The target was a thiamine-binding protein domain-containing protein from Bacteroidota.

Target sequence: MGALMNFAIFPIDKGDHIGEYVSKVVKHIKESGLTYQFGPMGTIIEAETVTELLKIVDEAYKIMDPISDRIYCVMNMDYNKNKSGMIKAKTESVEKRIGKVAK

Starting minibinder: SDDELEELLEALLGQENPSPQALFQFAAYYTIQIEGQPDAKEKRRRARDRLLEKLRNSPAPEEEKAEWAEFFEQFFS

The two are predicted to dock like this:
Amino acid sequence: MGALMNFAIFPIDKGDHIGEYVSKVVKHIKESGLTYQFGPMGTIIEAETVTELLKIVDEAYKIMDPISDRIYCVMNMDYNKNKSGMIKAKTESVEKRIGKVAK
Amino acid sequence: SDDELEELLEALLGQENPSPQALFQFAAYYTIQIEGQPDAKEKRRRARDRLLEKLRNSPAPEEEKAEWAEFFEQFFS
Repeated sequence: MGALMNFAIFPIDKGDHIGEYVSKVVKHIKESGLTYQFGPMGTIIEAETVTELLKIVDEAYKIMDPISDRIYCVMNMDYNKNKSGMIKAKTESVEKRIGKVAK
Repeated sequence: SDDELEELLEALLGQENPSPQALFQFAAYYTIQIEGQPDAKEKRRRARDRLLEKLRNSPAPEEEKAEWAEFFEQFFS
């Protein structure tokens, strides 16, 4: 069974130094032990359950809430009871849509 | 890596009708990737101008574009 989420979250009121805050969220995802990949259109995260992905979103907001008055967030989910290991296939699809001009 | 980043920017700007969401998410990605560079402020400003122009020329409804422009303006302020 597999749940896959493309997830982006960042503050829009912090000017040109947002890497510190986004890095905290990515570090949290890394520490969760879930398979993930950071990329230009967000972070792709794989889990066995939707609940695990929603917990990541909740904790990301707890990281952002003390430091920002306005937060942008996108969540796209694909849940398939019969699949796992989807992150590689999803990454290749995203690269095709935005163009792999960097080869 | 800077060459790859700029190629991604050009590819996005070259799309016929990129979504406002894709433009905004790329703006954040670009900002993160150039942090700490000596010319980061100028690169960000130039990217802002180009991404915002692309949004303004989008065929999306004007109310939707206005909402996205608000996000862009605050993000780049």

Nothing here was measured; all structures and effects on binding were computed predictions.

Applied to the starting binder, F to V at position 75 was predicted to be detrimental to binding. F75, in helix 4, had rested against target F10, I12 and I18 and shared a backbone hydrogen bond with I12. The mutant could not be placed reliably on the target, but valine was probably too short to span this hydrophobic patch. The starting design remained the incumbent, the best so far.

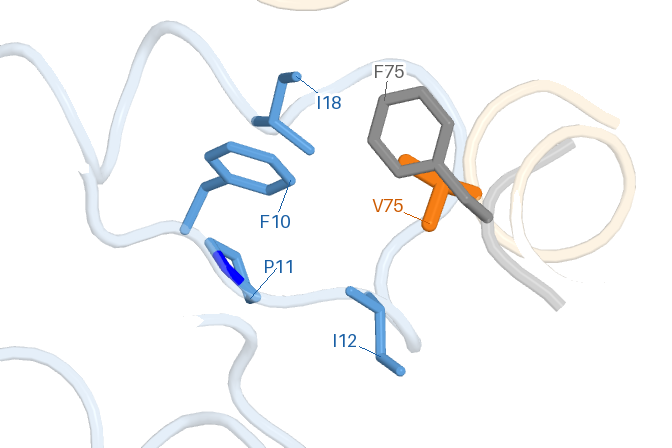
F to V at binder position 75 beside target F10, I12 and I18, with the old side chain gray, the new one orange and target residues blue. Throughout, dashed lines are the polar contacts of just the one model drawn; the text goes by what most predictions agree on, which may be fewer bonds.

When I to F at position 32 was introduced, the modelled complex was weaker, and the substitution was dropped. I32, in helix 2, had fitted against target I18, G19 and V22. No dependable binding mode emerged for the mutant, so the aromatic ring may have been too bulky for that spot.

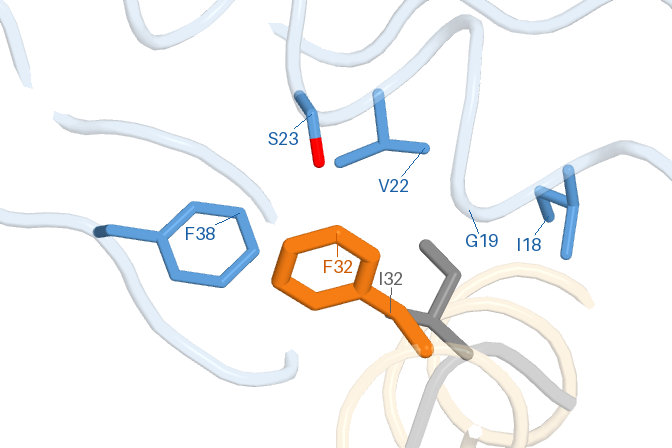
I to F at binder position 32, with target I18, G19, V22 and F38.

With Q to E at position 21, predicted binding stayed put. Both side chains reached from helix 2 to target V74, so the added charge seemed tolerable. Binder Q74 gained a contact with target D13, while binder Q25 lost its hydrogen bond to the backbone of target M41. The incumbent was retained.

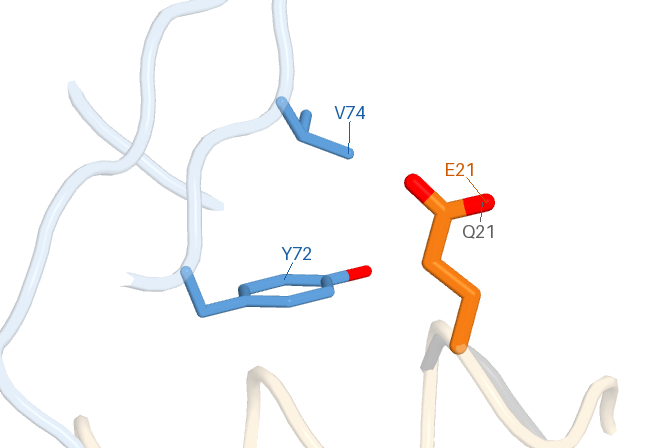
Q to E at binder position 21, with target Y72 and V74.

The mutant with A to N at position 22 was predicted to bind more strongly than the incumbent. Alanine, in helix 2, had only grazed target M41, whereas asparagine settled against it, and binder Q25 also picked up target Y72. The longer side chain plausibly closed a small gap. This mutant became the incumbent.

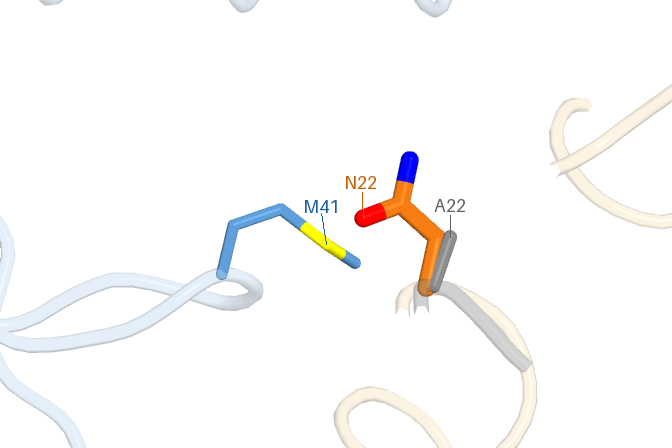
A to N at binder position 22, with target M41.

Had the binder taken on E to Q at position 16, the expected result would have been no real change in binding. This loop residue made no lasting contact with the target in either form, which probably explained why its charge mattered little. The substitution was not kept.

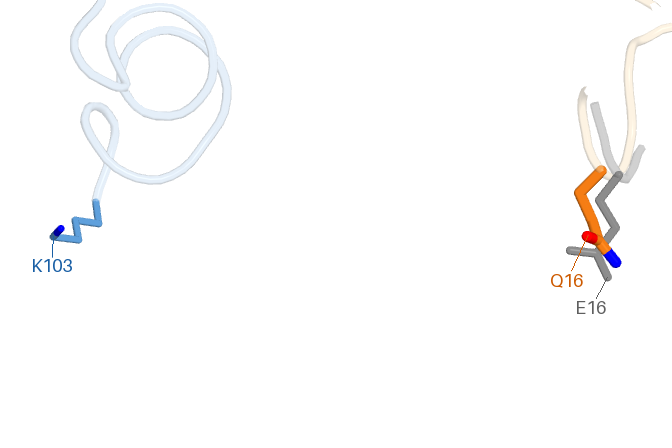
E to Q at binder position 16, with target K103.

Applied to the incumbent, F to E at position 71 was predicted to be highly detrimental to binding, and was rejected. The ring, in helix 4, had lain against target I12 and R70. Glutamate might have paired with that arginine, but the mutant had no reliable placement, suggesting that covering target I12 mattered more than matching the charge.

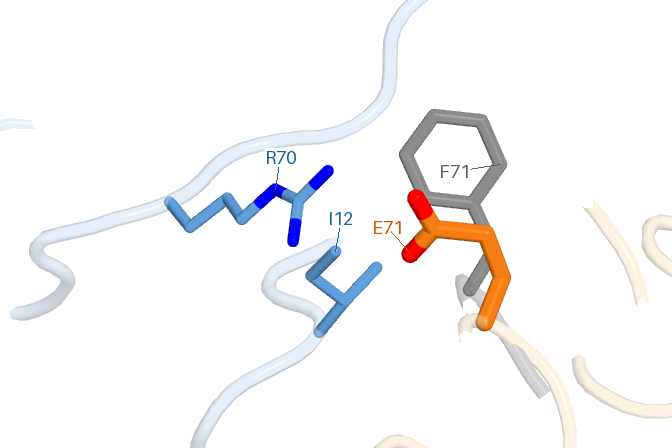
F to E at binder position 71, laid onto the earlier design's pose, with target I12 and R70.

When A to I at position 28 and Q to W at position 74 were introduced together, the modelled complex was much weaker. Binder A28 had sat against target F10, while binder Q74 had touched target I12 and hydrogen-bonded to target R70. Either larger side chain could have crowded the interface, but the mutant's geometry was uncertain and their effects could not be separated. Neither was kept.

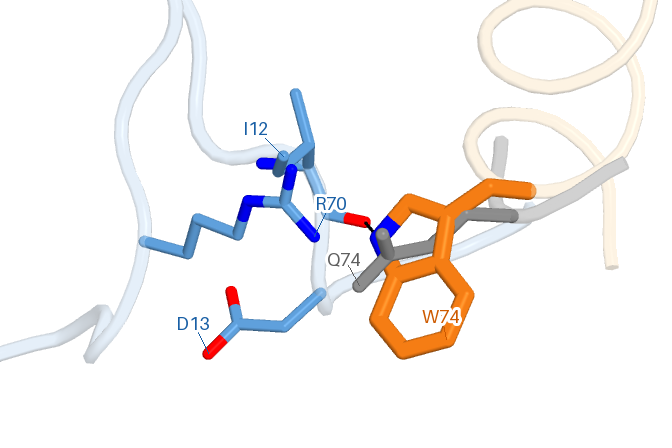
Q to W at binder position 74, with target I12, D13 and R70.

With R to N at position 44, predicted binding went down sharply. R44 had reached from helix 3 to a target loop, hydrogen-bonding to the backbone of G15 and leaning on D16. Asparagine presumably lacked that reach, although there was no trustworthy complex to confirm it. The incumbent stood.

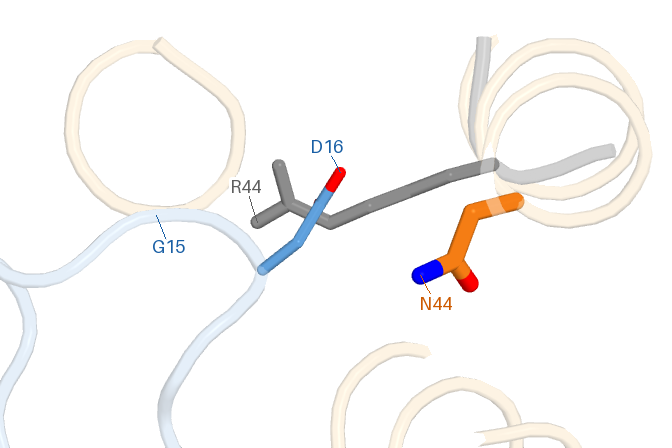
R to N at binder position 44, with target G15 and D16.

The mutant with F to L at position 24 and F to M at position 71 was predicted to bind more strongly than the incumbent. L24, in helix 2, kept the contacts with target F10, I12 and Y72. M71 kept target I12 and R70 and added Y72, while binder Q25 shifted from target Y72 to A8. Slimmer hydrophobic side chains may have fitted this shared surface better than two rings, though neither substitution could be credited alone. Both were carried forward alongside N22.

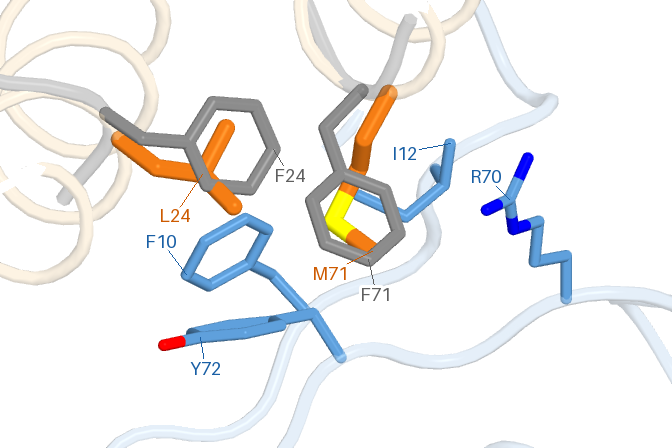
F to L at binder position 24 and F to M at position 71, with target F10, I12, R70 and Y72.

Had this new incumbent taken on F to V at position 75, the result would have been a large loss of predicted binding. F75 still covered target F10, I12 and I18, and the valine mutant again found no convincing fit. The repacking nearby had apparently not made the ring dispensable, and F75 stayed.

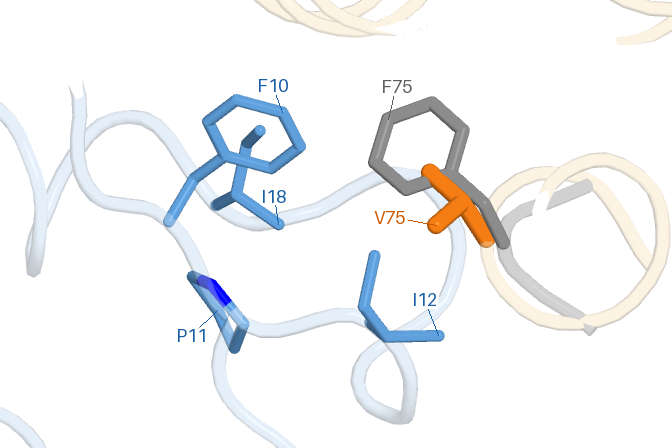
F to V at binder position 75, laid onto the earlier design's pose, with target F10, I12 and I18.

Applied together, Q to R at position 21 and Q to M at position 74 were predicted to be detrimental to binding. Binder Q21 had only brushed target Y72, and arginine instead met target V74. Binder M74 touched target I12, D13 and R70 but lacked glutamine's hydrogen bond to R70. Binder E70 also lost its salt bridge to that arginine, and binder E35 its contact with target H17. The lost polar bonds may have outweighed the new packing, and the pair was discarded.

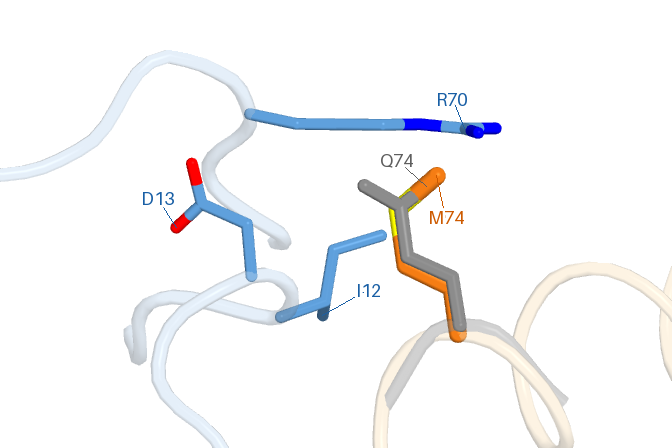
Q to M at binder position 74, with target I12, D13 and R70.

When F to E at position 75 was introduced, the modelled complex was much weaker. The mutant's position on the target was unresolved, but putting a carboxylate where the ring had met target F10, I12 and I18 would likely have buried an unpaired charge. The incumbent was unchanged.

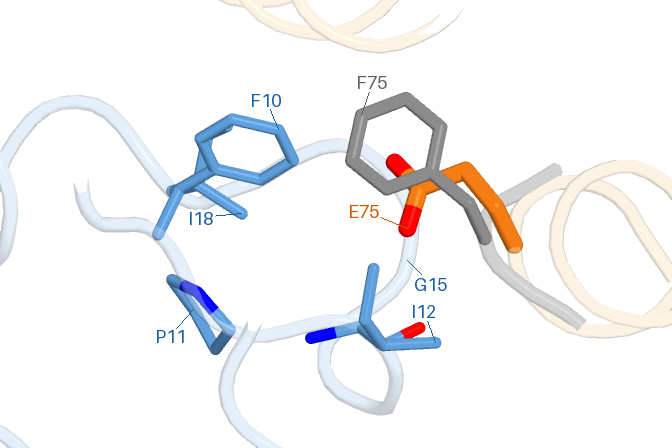
F to E at binder position 75, laid onto the earlier design's pose, with target F10, I12, G15 and I18.

With Q to V at position 25, predicted binding went up greatly. Glutamine, in helix 2, had touched target A8 and V74 and hydrogen-bonded to the backbone of target M41. Valine gave up that bond and nestled against target A8 and M41. A compact nonpolar side chain probably suited these neighbours better than an amide, which is costly to strip of water. This mutant became the incumbent.

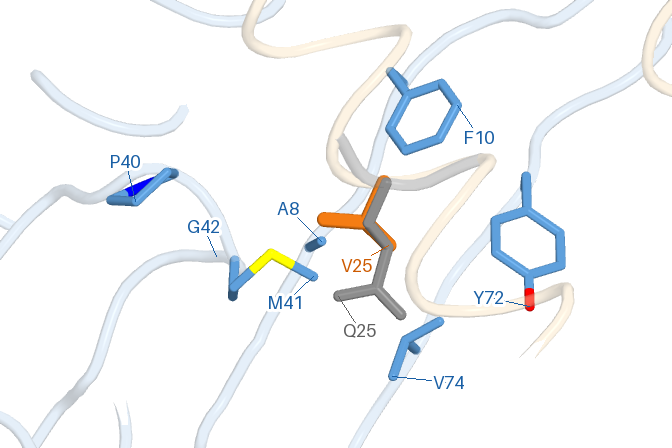
Q to V at binder position 25, with the old binder laid onto the new pose, among target A8, F10, M41 and V74.

The mutant with F to V at position 75, now made alongside V25, was predicted to bind far less strongly than the incumbent and was rejected. Valine retained target F10 and I12 but missed I18. Binder E35 lost its contact with target H17 and its hydrogen bond to target I18, and binder R44 lost its bond to target G15. A new bond from binder Q15 to the backbone of target I98 evidently did not compensate. The ring therefore seemed to help seat the neighbouring polar contacts too.

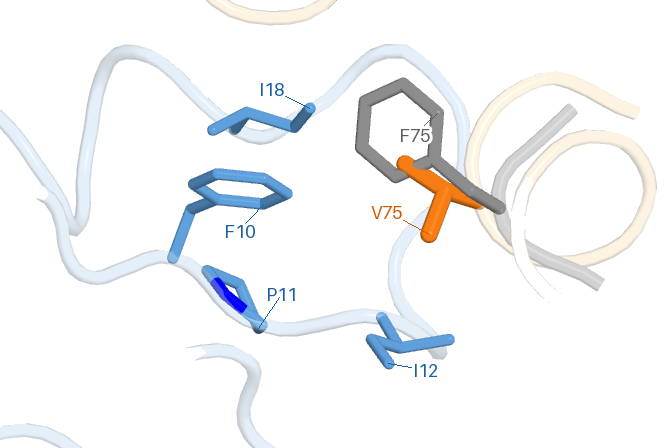
F to V at binder position 75, with target F10, P11, I12 and I18.

Had the binder taken on M to F at position 71 and F to M at position 75, the expected result would have been a large loss of binding. F71 matched methionine's contacts with target I12, R70 and Y72. M75 formed a backbone hydrogen bond with target I12 but packed only against target F10. Elsewhere, binder Q21 bonded to target Y72 and binder R44 leaned on target G15, while binder E35 left target H17. Thinner coverage at position 75 was a plausible cause, though it was not isolated. Neither substitution was kept.

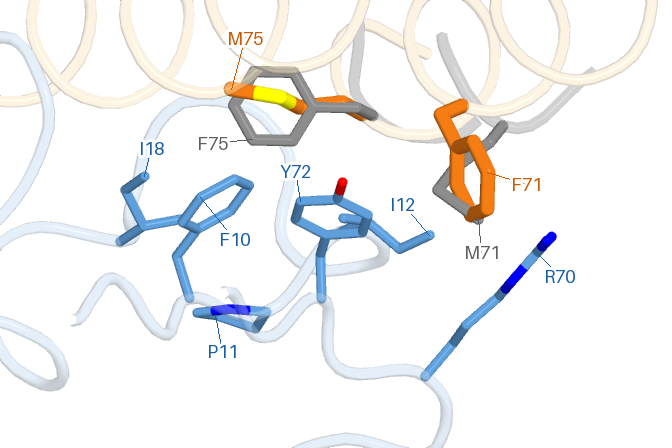
M to F at binder position 71 and F to M at position 75, with target F10, I12, I18, R70 and Y72.

Applied to the incumbent, Y to F at position 29 and M to S at position 71 were predicted to be highly detrimental to binding. F29, in helix 2, preserved tyrosine's contacts with target F38, G39 and P40. S71 hydrogen-bonded to target R70 but gave up the packing against target I12, R70 and Y72, and binder T31 lost target I18. The contacts pointed toward serine as the problem without proving it. The incumbent held.

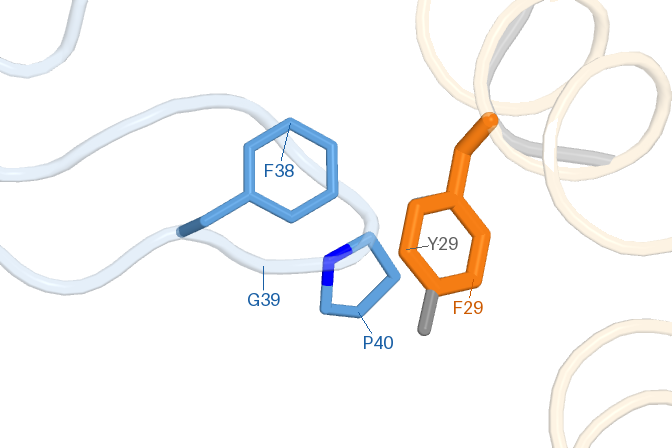
Y to F at binder position 29, with target F38, G39 and P40.

When W to F at position 68 and E to W at position 70 were introduced, the modelled complex was much weaker. In helix 4, F68 still met target Y72, but W70 merely rested on target R70 where glutamate had formed a salt bridge. Binder E35, M71 and Q74 lost packing against target H17, R70 and I12, respectively. New hydrogen bonds from binder Q21 and F75 apparently did not offset this. The missing charge pair was a reasonable suspect, but neither substitution was tested alone, and both were dropped.

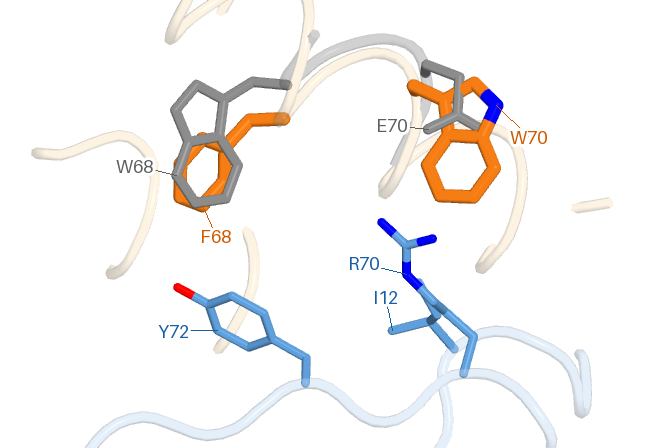
W to F at binder position 68 and E to W at position 70, with target I12, R70 and Y72.

The best design carried A to N at position 22, F to L at position 24, Q to V at position 25 and F to M at position 71. It was predicted to bind far better than the starting binder, with a confidently modelled interface.

Final sequence: SDDELEELLEALLGQENPSPQNLLVFAAYYTIQIEGQPDAKEKRRRARDRLLEKLRNSPAPEEEKAEWAEMFEQFFS

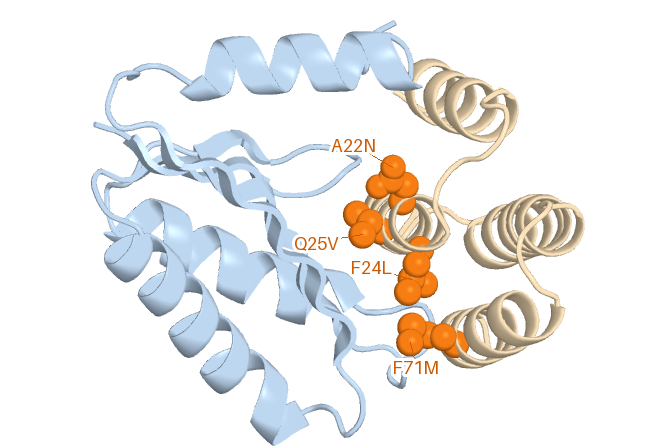
The whole final complex, with the target pale blue, the binder pale orange and side chains that differ from the start as orange spheres.

Overall, the predictions favored well-fitted hydrophobic side chains on binder helices 2 and 4. Position 75 did best with phenylalanine across target F10, I12 and I18, and position 25 with valine against target A8 and M41. Binder L24 and M71 worked as a pair around target I12 and Y72, N22 added contact with target M41, and I32 suited target I18, G19 and V22. Binder A28 and Y29 completed this face, though neither was varied alone.

Around that core, the favored design kept binder E35 and R44 bonded to the target backbone between G15 and G19, and binder E70 and Q74 paired with target R70. The predictions argued against shrinking position 75, placing an acid at 71 or 75, enlarging 32 or shortening 44. Less directly, the double mutants cautioned against bulk at 28, serine at 71 and trading the polar partners of target R70 for hydrophobic residues.